# A nanobody against a DUF1064 domain-containing protein

The surface this nanobody covers is a helix and its neighboring loops on a DUF1064 domain-containing protein from a marine sediment metagenome. All structures and outcomes here are computer predictions of binding, not measurements.

Target: MNKYGAVRTFSALCGRQFDSKAEMRRAEELALMEKGDLIMDLEYQVKFVLCAKPRITITVDFKYYDCEKRLKVHEDVKGILTRDFRTKMAWLEQLHGIQVILSGNQDKLWKGY

Starting nanobody: QVQLVESGGGLVQPGGSLRLSCAASGFNLKDYAPSWVRQAPGEGFEWVSSIIRGGIIKDGDSAKGRFTTSRDDAKNTLYLQMSNLQPEDTGVYYCATWGEKRGILRIDSWGQGTQVTVSS

Modelled complex:
């Protein structure tokens, strides 16, 4: 259980548990897109090491390849965007050129939510 | 106003056939990847088929050999011809489109669904 009290949910479609309903809803949407060949190589909870000593990491909710745009997407479903996470996103971009896209508040477009 | 309306569901006996329709308004289906998705009672969503860019049809495992997906651009309508239906095909069938919003790909619209029930 994370410190913000988010309800964990299990998705049979994705075969795993998620930290929140919002994350699960997006994960199931992405999984359907992958089955439809709109994206590929969907990964969950992708960890990057920002610093080895002291050890500092960032975990991004999703990584996938957008088949139309022909580029990798790193995406995080924001519930609470902390200063710590903002700092880590900037650090990730500096180190690896990775920009994390934030995908909160999309529930009105997804039927199951 | 963007709208997707499914129709053609009903009750059929095992081995029967149904043709589902999804009429779109407010946008052109050919500019998206229109798809059929279904949900059985008490279960998650299952992808059935899509027509992707270039008119290529991608079928899920449940559709191969039994279902035919097509699109009529003049009527702006997506179809699913289902044959040899079995009890496990029972569920609500939705049409859905994908689009891009704020730099990410997501399901842009869903219809309200049409019930398919296969039972003796």
């Amino acid at each position: 259980m994370n410190k913000y009290g988010a309800v964990r949910t299990f998705s049979a479609l994705c075969g795993r548990q998620f930290d929140s309903k919002a994350e699960m809803r997006r994960a199931e949407e992405l999984a359907l897109m992958e089955k439809g060949d709109l994206i590929m190589d969907l990964e969950y909870q992708v960890k990057f090491v920002l610093c080895a000593k002291p050890r500092i990491t960032i975990t991004v909710d999703f990584k996938y390849y957008d088949c139309e745009k022909r580029l990798k997407v790193h995406e995080d479903v924001k519930g609470i965007l902390t200063r710590d996470f903002r700092t880590k996103m900037a650090w990730l971009e500096q180190l690896h050129g990775i920009q994390v896209i934030l995908s909160g508040n999309q529930d009105k477009l997804w039927k199951g939510y | 106003q963007v709208q997707l309306v499914e129709s053609g569901g009903g009750l059929v006996q095992p081995g029967g056939s149904l043709r589902l329709s999804c009429a779109a308004s407010g946008f052109n289906l050919k500019d998206y990847a229109p798809s059929w998705v279904r949900q059985a009672p008490g279960e998650g969503f299952e992808w059935v088929s899509s027509i992707i860019r270039g008119g290529i049809i991608k079928d899920g495992d449940s559709a191969k050999g039994r279902f035919t997906t097509s699109r009529d651009d003049a009527k702006n309508t997506l179809y699913l011809q289902m044959s040899n239906l079995q009890p496990e095909d029972t569920g609500v069938y939705y049409c859905a489109t994908w689009g891009e919003k704020r730099g990410i790909l997501r399901i842009d619209s869903w219809g309200q669904g049409t019930q398919v029930t296969v039972s003796s």

Residues are numbered sequentially along each chain, not by an antibody scheme. Every mutation is in the binder, and each mutant is made from and compared with the best design so far, the incumbent.

## CDR2 and the CDR3 contacts with the helix

G54D replaces a CDR2 glycine that has no steady target contact. The variant is predicted to perform on par with the incumbent, which stays. Asp54 finds no partner either, probably leaving its charge in solvent, although binder Val37 now packs on target Leu32.

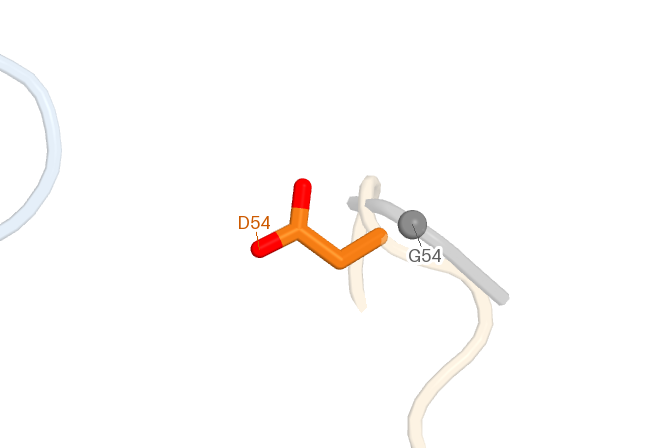
G54D, with no target residue near enough to draw; close-ups show old side chains in gray, new ones in orange and target residues in blue. Dashes in these pictures mark polar contacts in a single prediction; some don't hold up in repeat predictions, and the text doesn't count them.

L105F/D108K alters CDR3. Leu105 packs on target Met33 and Leu38 and hydrogen-bonds through the backbone to target Arg26, while Asp108 has no steady contact. The mutant is expected to bind about as well as the incumbent and is set aside. Phe105 keeps these interactions and adds target Glu68, and Lys108 remains free. The site apparently accepts a larger hydrophobic group without rewarding it.

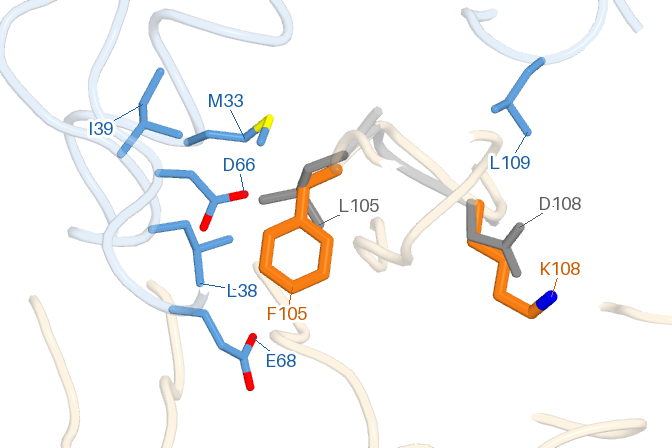
L105F/D108K with target Met33, Leu38 and Glu68.

W98L/L105R/I107Q changes Leu105 and two other CDR3 residues. Trp98 also packs on target Met33 and Leu38, and Ile107 lies against target Glu29 and Trp110, with a backbone hydrogen bond to that glutamate. With these installed, the nanobody is predicted to be an inferior binder. No reliable pose emerges. Shrinking one hydrophobic side chain and making two others polar plausibly undermines the central packing.

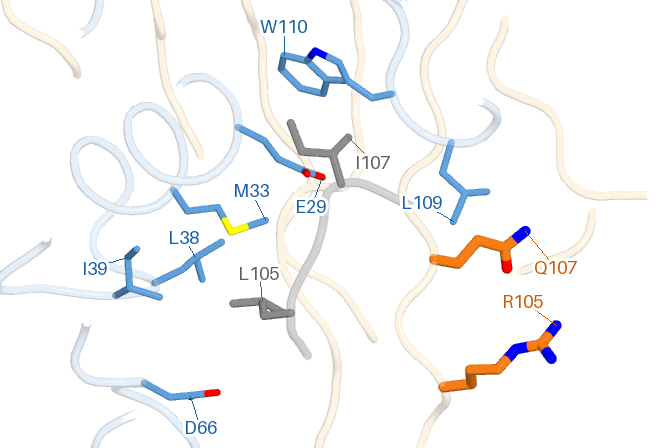
L105R and I107Q, overlaid on the earlier design's pose, with target Glu29, Met33 and Leu38.

L105T/R106N pairs the same leucine with Arg106, which only grazes target Arg26, Glu29 and Met33. This variant is modelled as a weaker binder than the incumbent. Its placement is again uncertain. Threonine may be too small and polar to cover the target's Met33 and Leu38, but the arginine's loss could matter too.

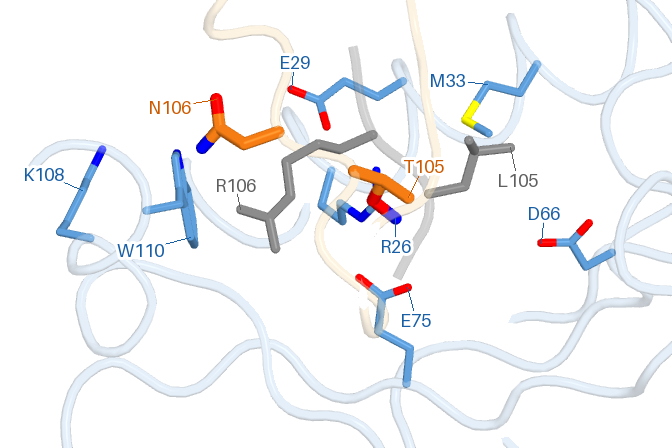
L105T/R106N with target Arg26, Glu29 and Met33.

I52K changes a CDR2 residue that just brushes target Gly36, at the end of the helix. The predicted strength of binding grows, and this mutant becomes the incumbent. Lys52 packs on target Asp37, and binder Gly111 gains a backbone hydrogen bond to target Lys111. A long, positive side chain probably suits the acidic neighbor, although no salt bridge appears.

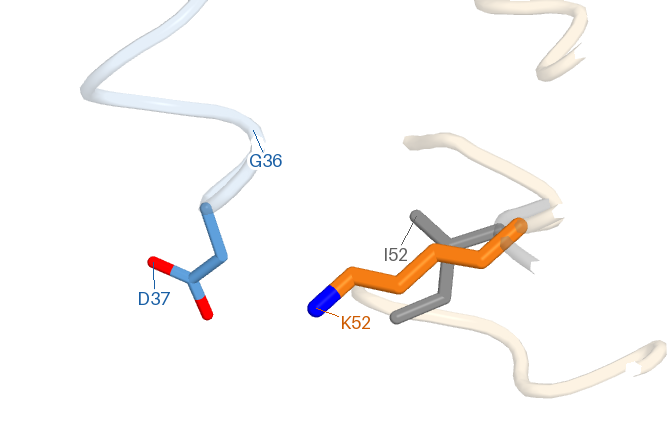
I52K with target Gly36 and Asp37.

I57V/W98F trims Ile57 in CDR2, which has no steady contact, and Trp98, now resting on target Leu32, Met33 and Leu38. The variant is computed to perform much like the incumbent and is not retained. Val57 stays out of contact and Phe98 covers the same residues, suggesting that one aromatic ring suffices.

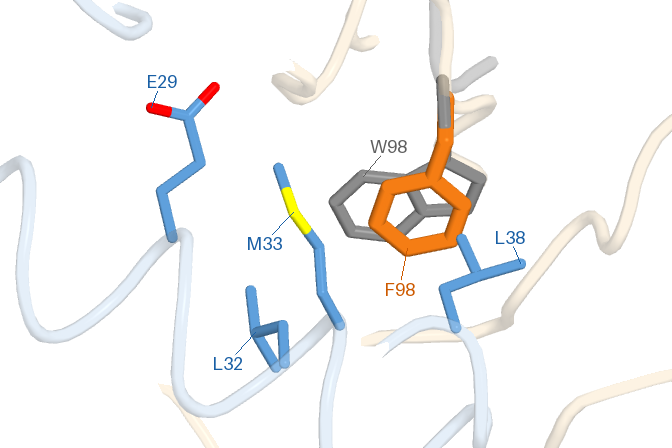
W98F with target Leu32, Met33 and Leu38.

## CDR3 and the charged residues around it

G103L/R106K/D108N falls entirely in CDR3. Gly103 lightly touches target Lys69 and Ile101, and Asp108 skims target Leu109. In the incumbent, Arg106 forms a salt bridge with target Glu29 and a hydrogen bond with target Gln106, close to the like charge of target Arg26. The mutant is expected to bind less avidly. Leu103 gains a backbone hydrogen bond to target Lys69 and packs on target Lys108 and Leu109, Asn108 is free, and Lys106 pairs with target Asp107 instead. Packing on target Trp110 and Lys111 is also lost, so keeping the positive charge seems insufficient to preserve the arrangement.

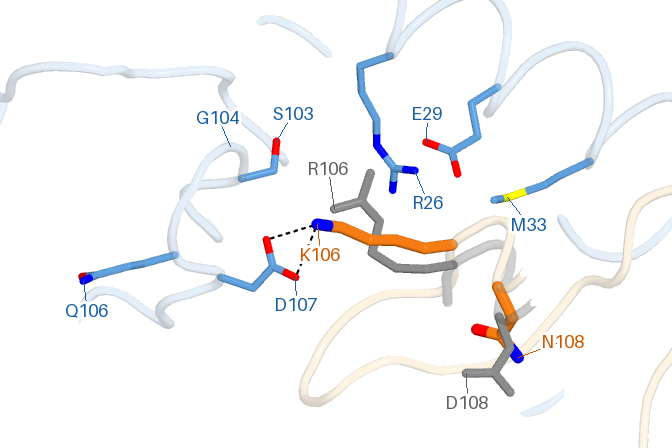
R106K and D108N with target Arg26, Glu29, Gln106 and Asp107.

S50Q/R106L replaces the bridging arginine along with CDR2 Ser50, which grazes target Gly36. With this pair installed, the design is predicted to be a poorer binder. Gln50 packs on that glycine, but binder Lys52 leaves target Asp37, and Leu106 makes only glancing contacts. Leucine cannot pair with target Glu29, a likely cost.

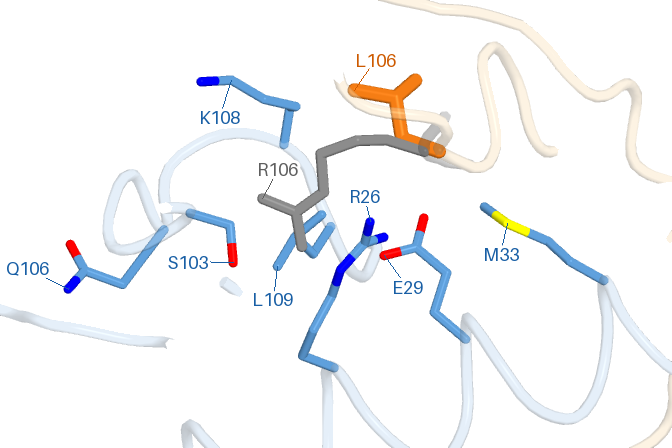
R106L with target Arg26, Glu29 and Met33.

R102S/R106S removes two CDR3 arginines, of which only Arg106 has steady target contacts. The variant is computed to be a weaker binder than the incumbent. Ser102 is free, Ser106 hardly reaches the helix, and binder Gly111 loses its hydrogen bond. The missing salt bridge to target Glu29 is the most plausible cause, although it is not isolated.

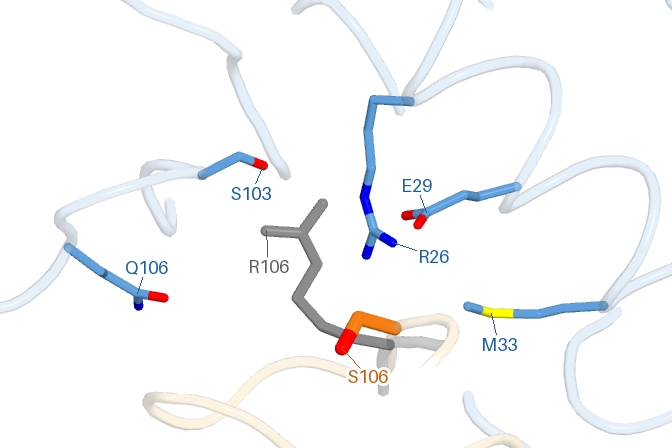
R106S with target Arg26, Glu29 and Gln106.

W98F/E100Y changes the tryptophan on the target's hydrophobic patch and CDR3 Glu100, which forms a salt bridge with target Lys69. Predicted binding strengthens, giving a new incumbent. Phe98 holds target Met33 and Leu38. Tyr100 packs on target Asp66 and Lys69 and hydrogen-bonds to the aspartate, while binder Gly103 gains a backbone hydrogen bond to the lysine. Since W98F made little difference alongside I57V, tyrosine is the likelier contributor. Its ring can lie along the lysine while its hydroxyl serves an acid that glutamate would repel.

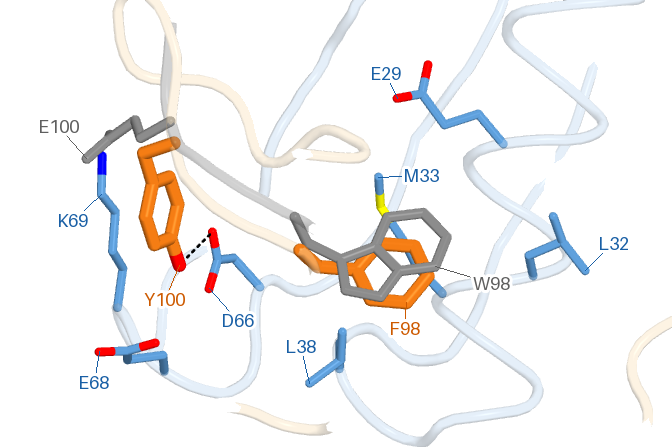
W98F/E100Y with target Met33, Leu38, Asp66 and Lys69.

Y100I/I107L replaces that tyrosine and Ile107, which packs and hydrogen-bonds at target Glu29. The variant is predicted to perform worse than the incumbent. Leu107 preserves both interactions, whereas Ile100 abandons target Asp66 and scarcely meets Lys69. A short side chain without a polar tip seems poorly suited there.

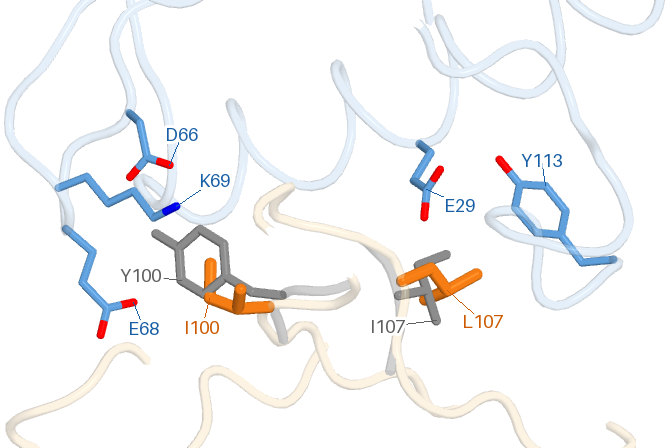
Y100I/I107L with target Glu29, Asp66 and Lys69.

Y100R/I107V starts from the same residues, with their contacts to target Asp66, Lys69 and Glu29. This mutant is expected to bind about as avidly as the incumbent, which remains. Val107 keeps the contacts to target Glu29. Arg100 forms salt bridges with target Asp66 and Glu68 but packs against the positive Lys69, so attraction and repulsion may roughly cancel.

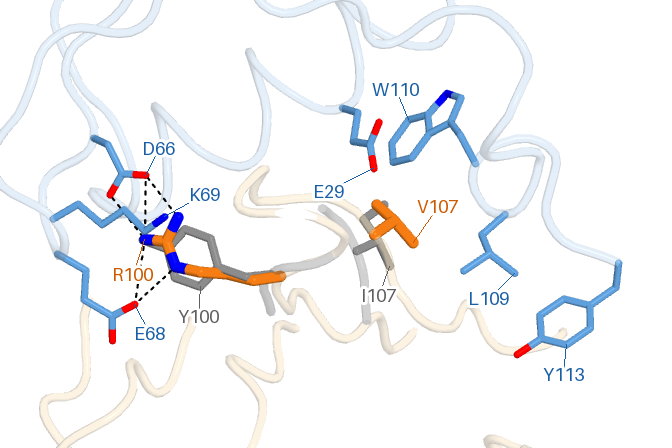
Y100R/I107V with target Glu29, Asp66, Glu68 and Lys69.

## The middle of CDR3 and its neighbors

I104L/D108H changes Ile104, which packs on target Ile101, and Asp108, which lacks a steady partner. With both installed, the nanobody is modelled as a superior binder and becomes the incumbent. The pose shifts, and Leu104 reaches target Glu75 on a strand as well as Ile101. His108 stays free, while binder Lys58 packs on target Asp37 and binder Trp110 on target Leu32. Leucine's different branching may seat the loop better, but removing the charge at 108 could also contribute.

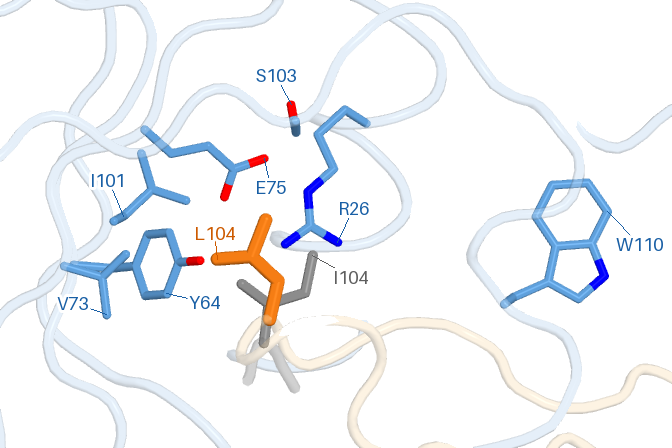
I104L with target Glu75, Ile101 and Ser103.

Y100G/R106S strips away Tyr100, bonded to target Asp66, and Arg106, which packs on target Arg26 and bridges to Glu29. The variant is predicted to be a far weaker binder than the incumbent. Gly100 has no steady contact, Ser106 only skims the helix, and the pose moves, taking binder Leu104 off target Glu75. Losing two polar anchors together probably outweighs the new packing on target Leu32 and Trp110.

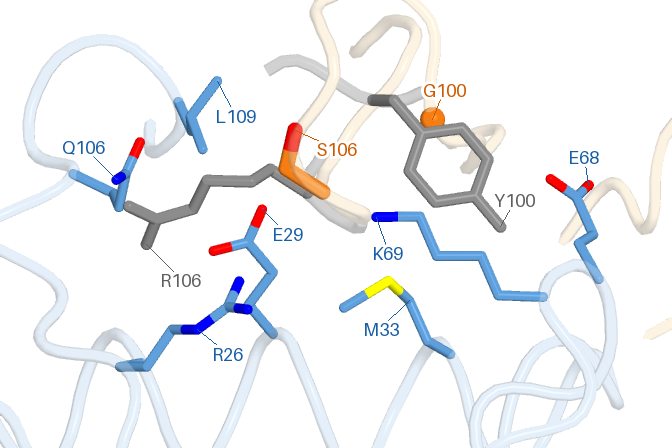
Y100G/R106S with target Arg26, Glu29 and Lys69.

F98H/R106M alters the ring on target Met33 and Leu38 and the arginine paired with target Glu29. The computed strength of binding shrinks. In a shifted pose, His98 keeps the same partners, but Met106 makes only slight contact. Methionine offers length without charge, and histidine's polarity may also suit the hydrophobic patch less well.

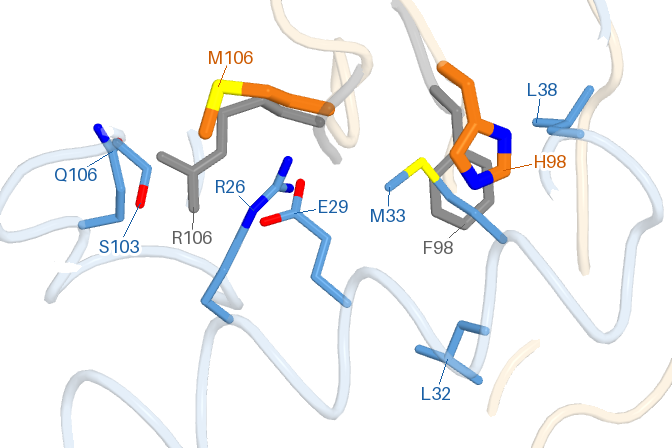
F98H/R106M with target Glu29, Met33 and Leu38.

L104H/R106K exchanges the leucine lying on target Glu75 and Ile101, together with the bridging arginine. The variant is predicted to fall short of the incumbent. His104 keeps only target Ile101, and Lys106 again fails to pair with target Glu29. Arginine's broad guanidinium group may offer a geometry that lysine cannot match, though histidine could share the blame.

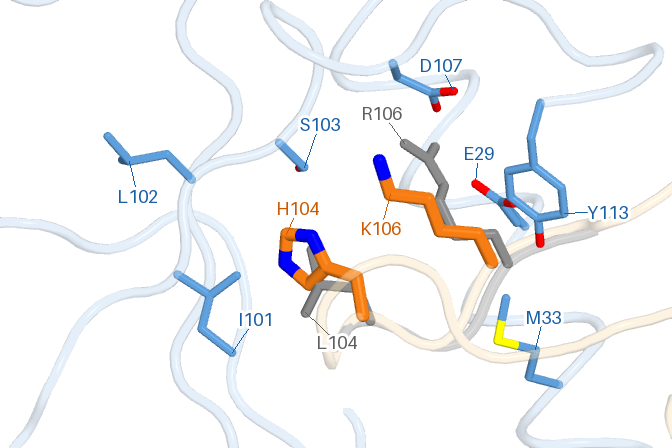
L104H/R106K with target Glu29, Ile101 and Ser103.

## Positions across the CDRs

D31S/G54D/K101I spans all three loops. Asp31 and Gly54 have no steady contacts, and Lys101 only brushes target Leu109. The mutant is expected to bind more avidly than the incumbent and takes its place. Ser31 and Asp54 remain free, and Ile101 touches that leucine just as lightly, so the contacts do not explain the gain. G54D alone changed little earlier, but in a different background.

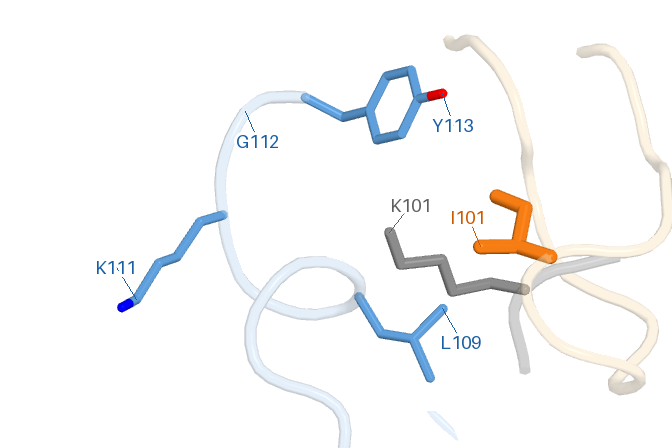
K101I with target Leu109, Lys111 and Tyr113.

R102K/L104D/R106N changes Arg102, which grazes target Gln106 and Asp107, Leu104, now packed on target Ile101 and Ser103, and Arg106, still paired with target Glu29. With these installed, the design is predicted to be an inferior binder. Lys102 has no steady contact, Asp104 and Asn106 hardly engage, and binder Ile107 loses its backbone hydrogen bond to target Glu29. Placing a charge beside a hydrophobic residue while removing the salt bridge probably loosens the loop.

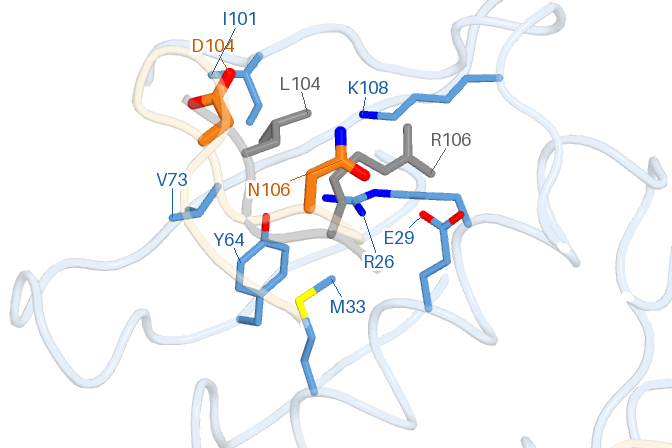
L104D and R106N with target Arg26, Glu29 and Ile101.

R53K replaces the CDR2 arginine that forms a salt bridge with target Glu68. The variant is modelled as an equally effective binder, so the incumbent stands. Lys53 keeps the bridge, and binder Phe98 adds packing on target Leu32. Either positive side chain apparently serves here.

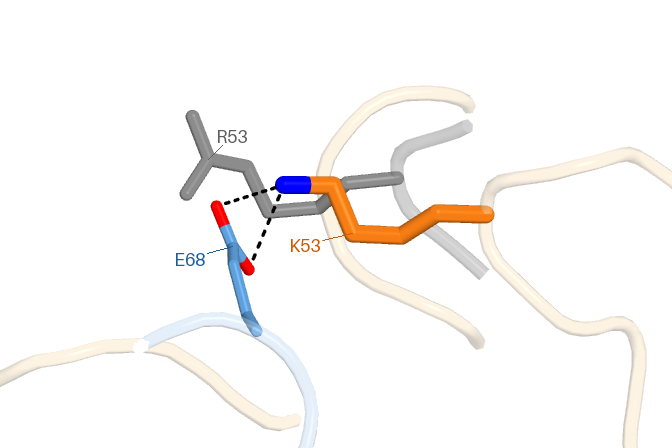
R53K with target Glu68.

## The interface as a whole

The best design carries D31S/I52K/G54D/W98F/E100Y/K101I/I104L/D108H. It is predicted to bind far better than the starting nanobody, and its interface is modelled with confidence.

Final nanobody: QVQLVESGGGLVQPGGSLRLSCAASGFNLKSYAPSWVRQAPGEGFEWVSSIKRDGIIKDGDSAKGRFTTSRDDAKNTLYLQMSNLQPEDTGVYYCATFGYIRGLLRIHSWGQGTQVTVSS

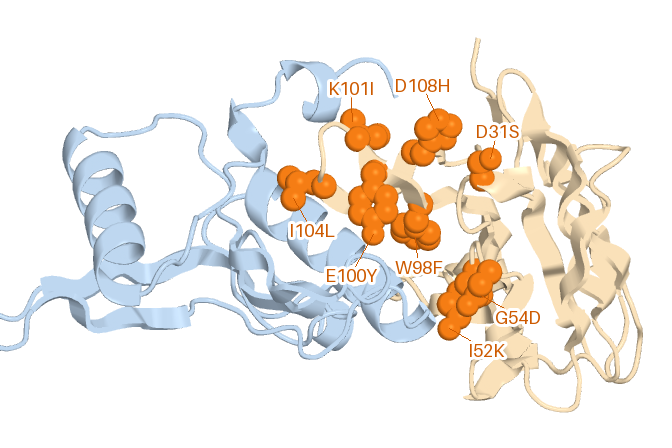
The final complex, with the target in pale blue, the binder in pale orange and side chains that differ from the start as orange spheres.

The predictions favor hydrophobic cover for target Met33 and Leu38, supplied by an aromatic ring at binder position 98 and leucine or phenylalanine at 105. They also favor leucine at 104 beside target Ile101, and an aliphatic residue at 107, which packs on target Glu29 and hydrogen-bonds to it through the backbone. Framework Val37 and Trp47 of the binder rest on the end of the helix.

Around this core, the preferred binder side chains are long and polar-tipped. Position 100 takes tyrosine or arginine to reach target Asp66, and position 53 a positive charge for target Glu68. Lys52 and Lys58 lie against target Leu38 and Asp37, respectively. Arg106, paired with target Glu29, looks especially worth keeping: every mutant lacking it is predicted to bind worse, although each carries other mutations too. On similarly combined evidence, the predictions disfavor polar residues at 104 and 105, and short nonpolar residues or glycine at 100.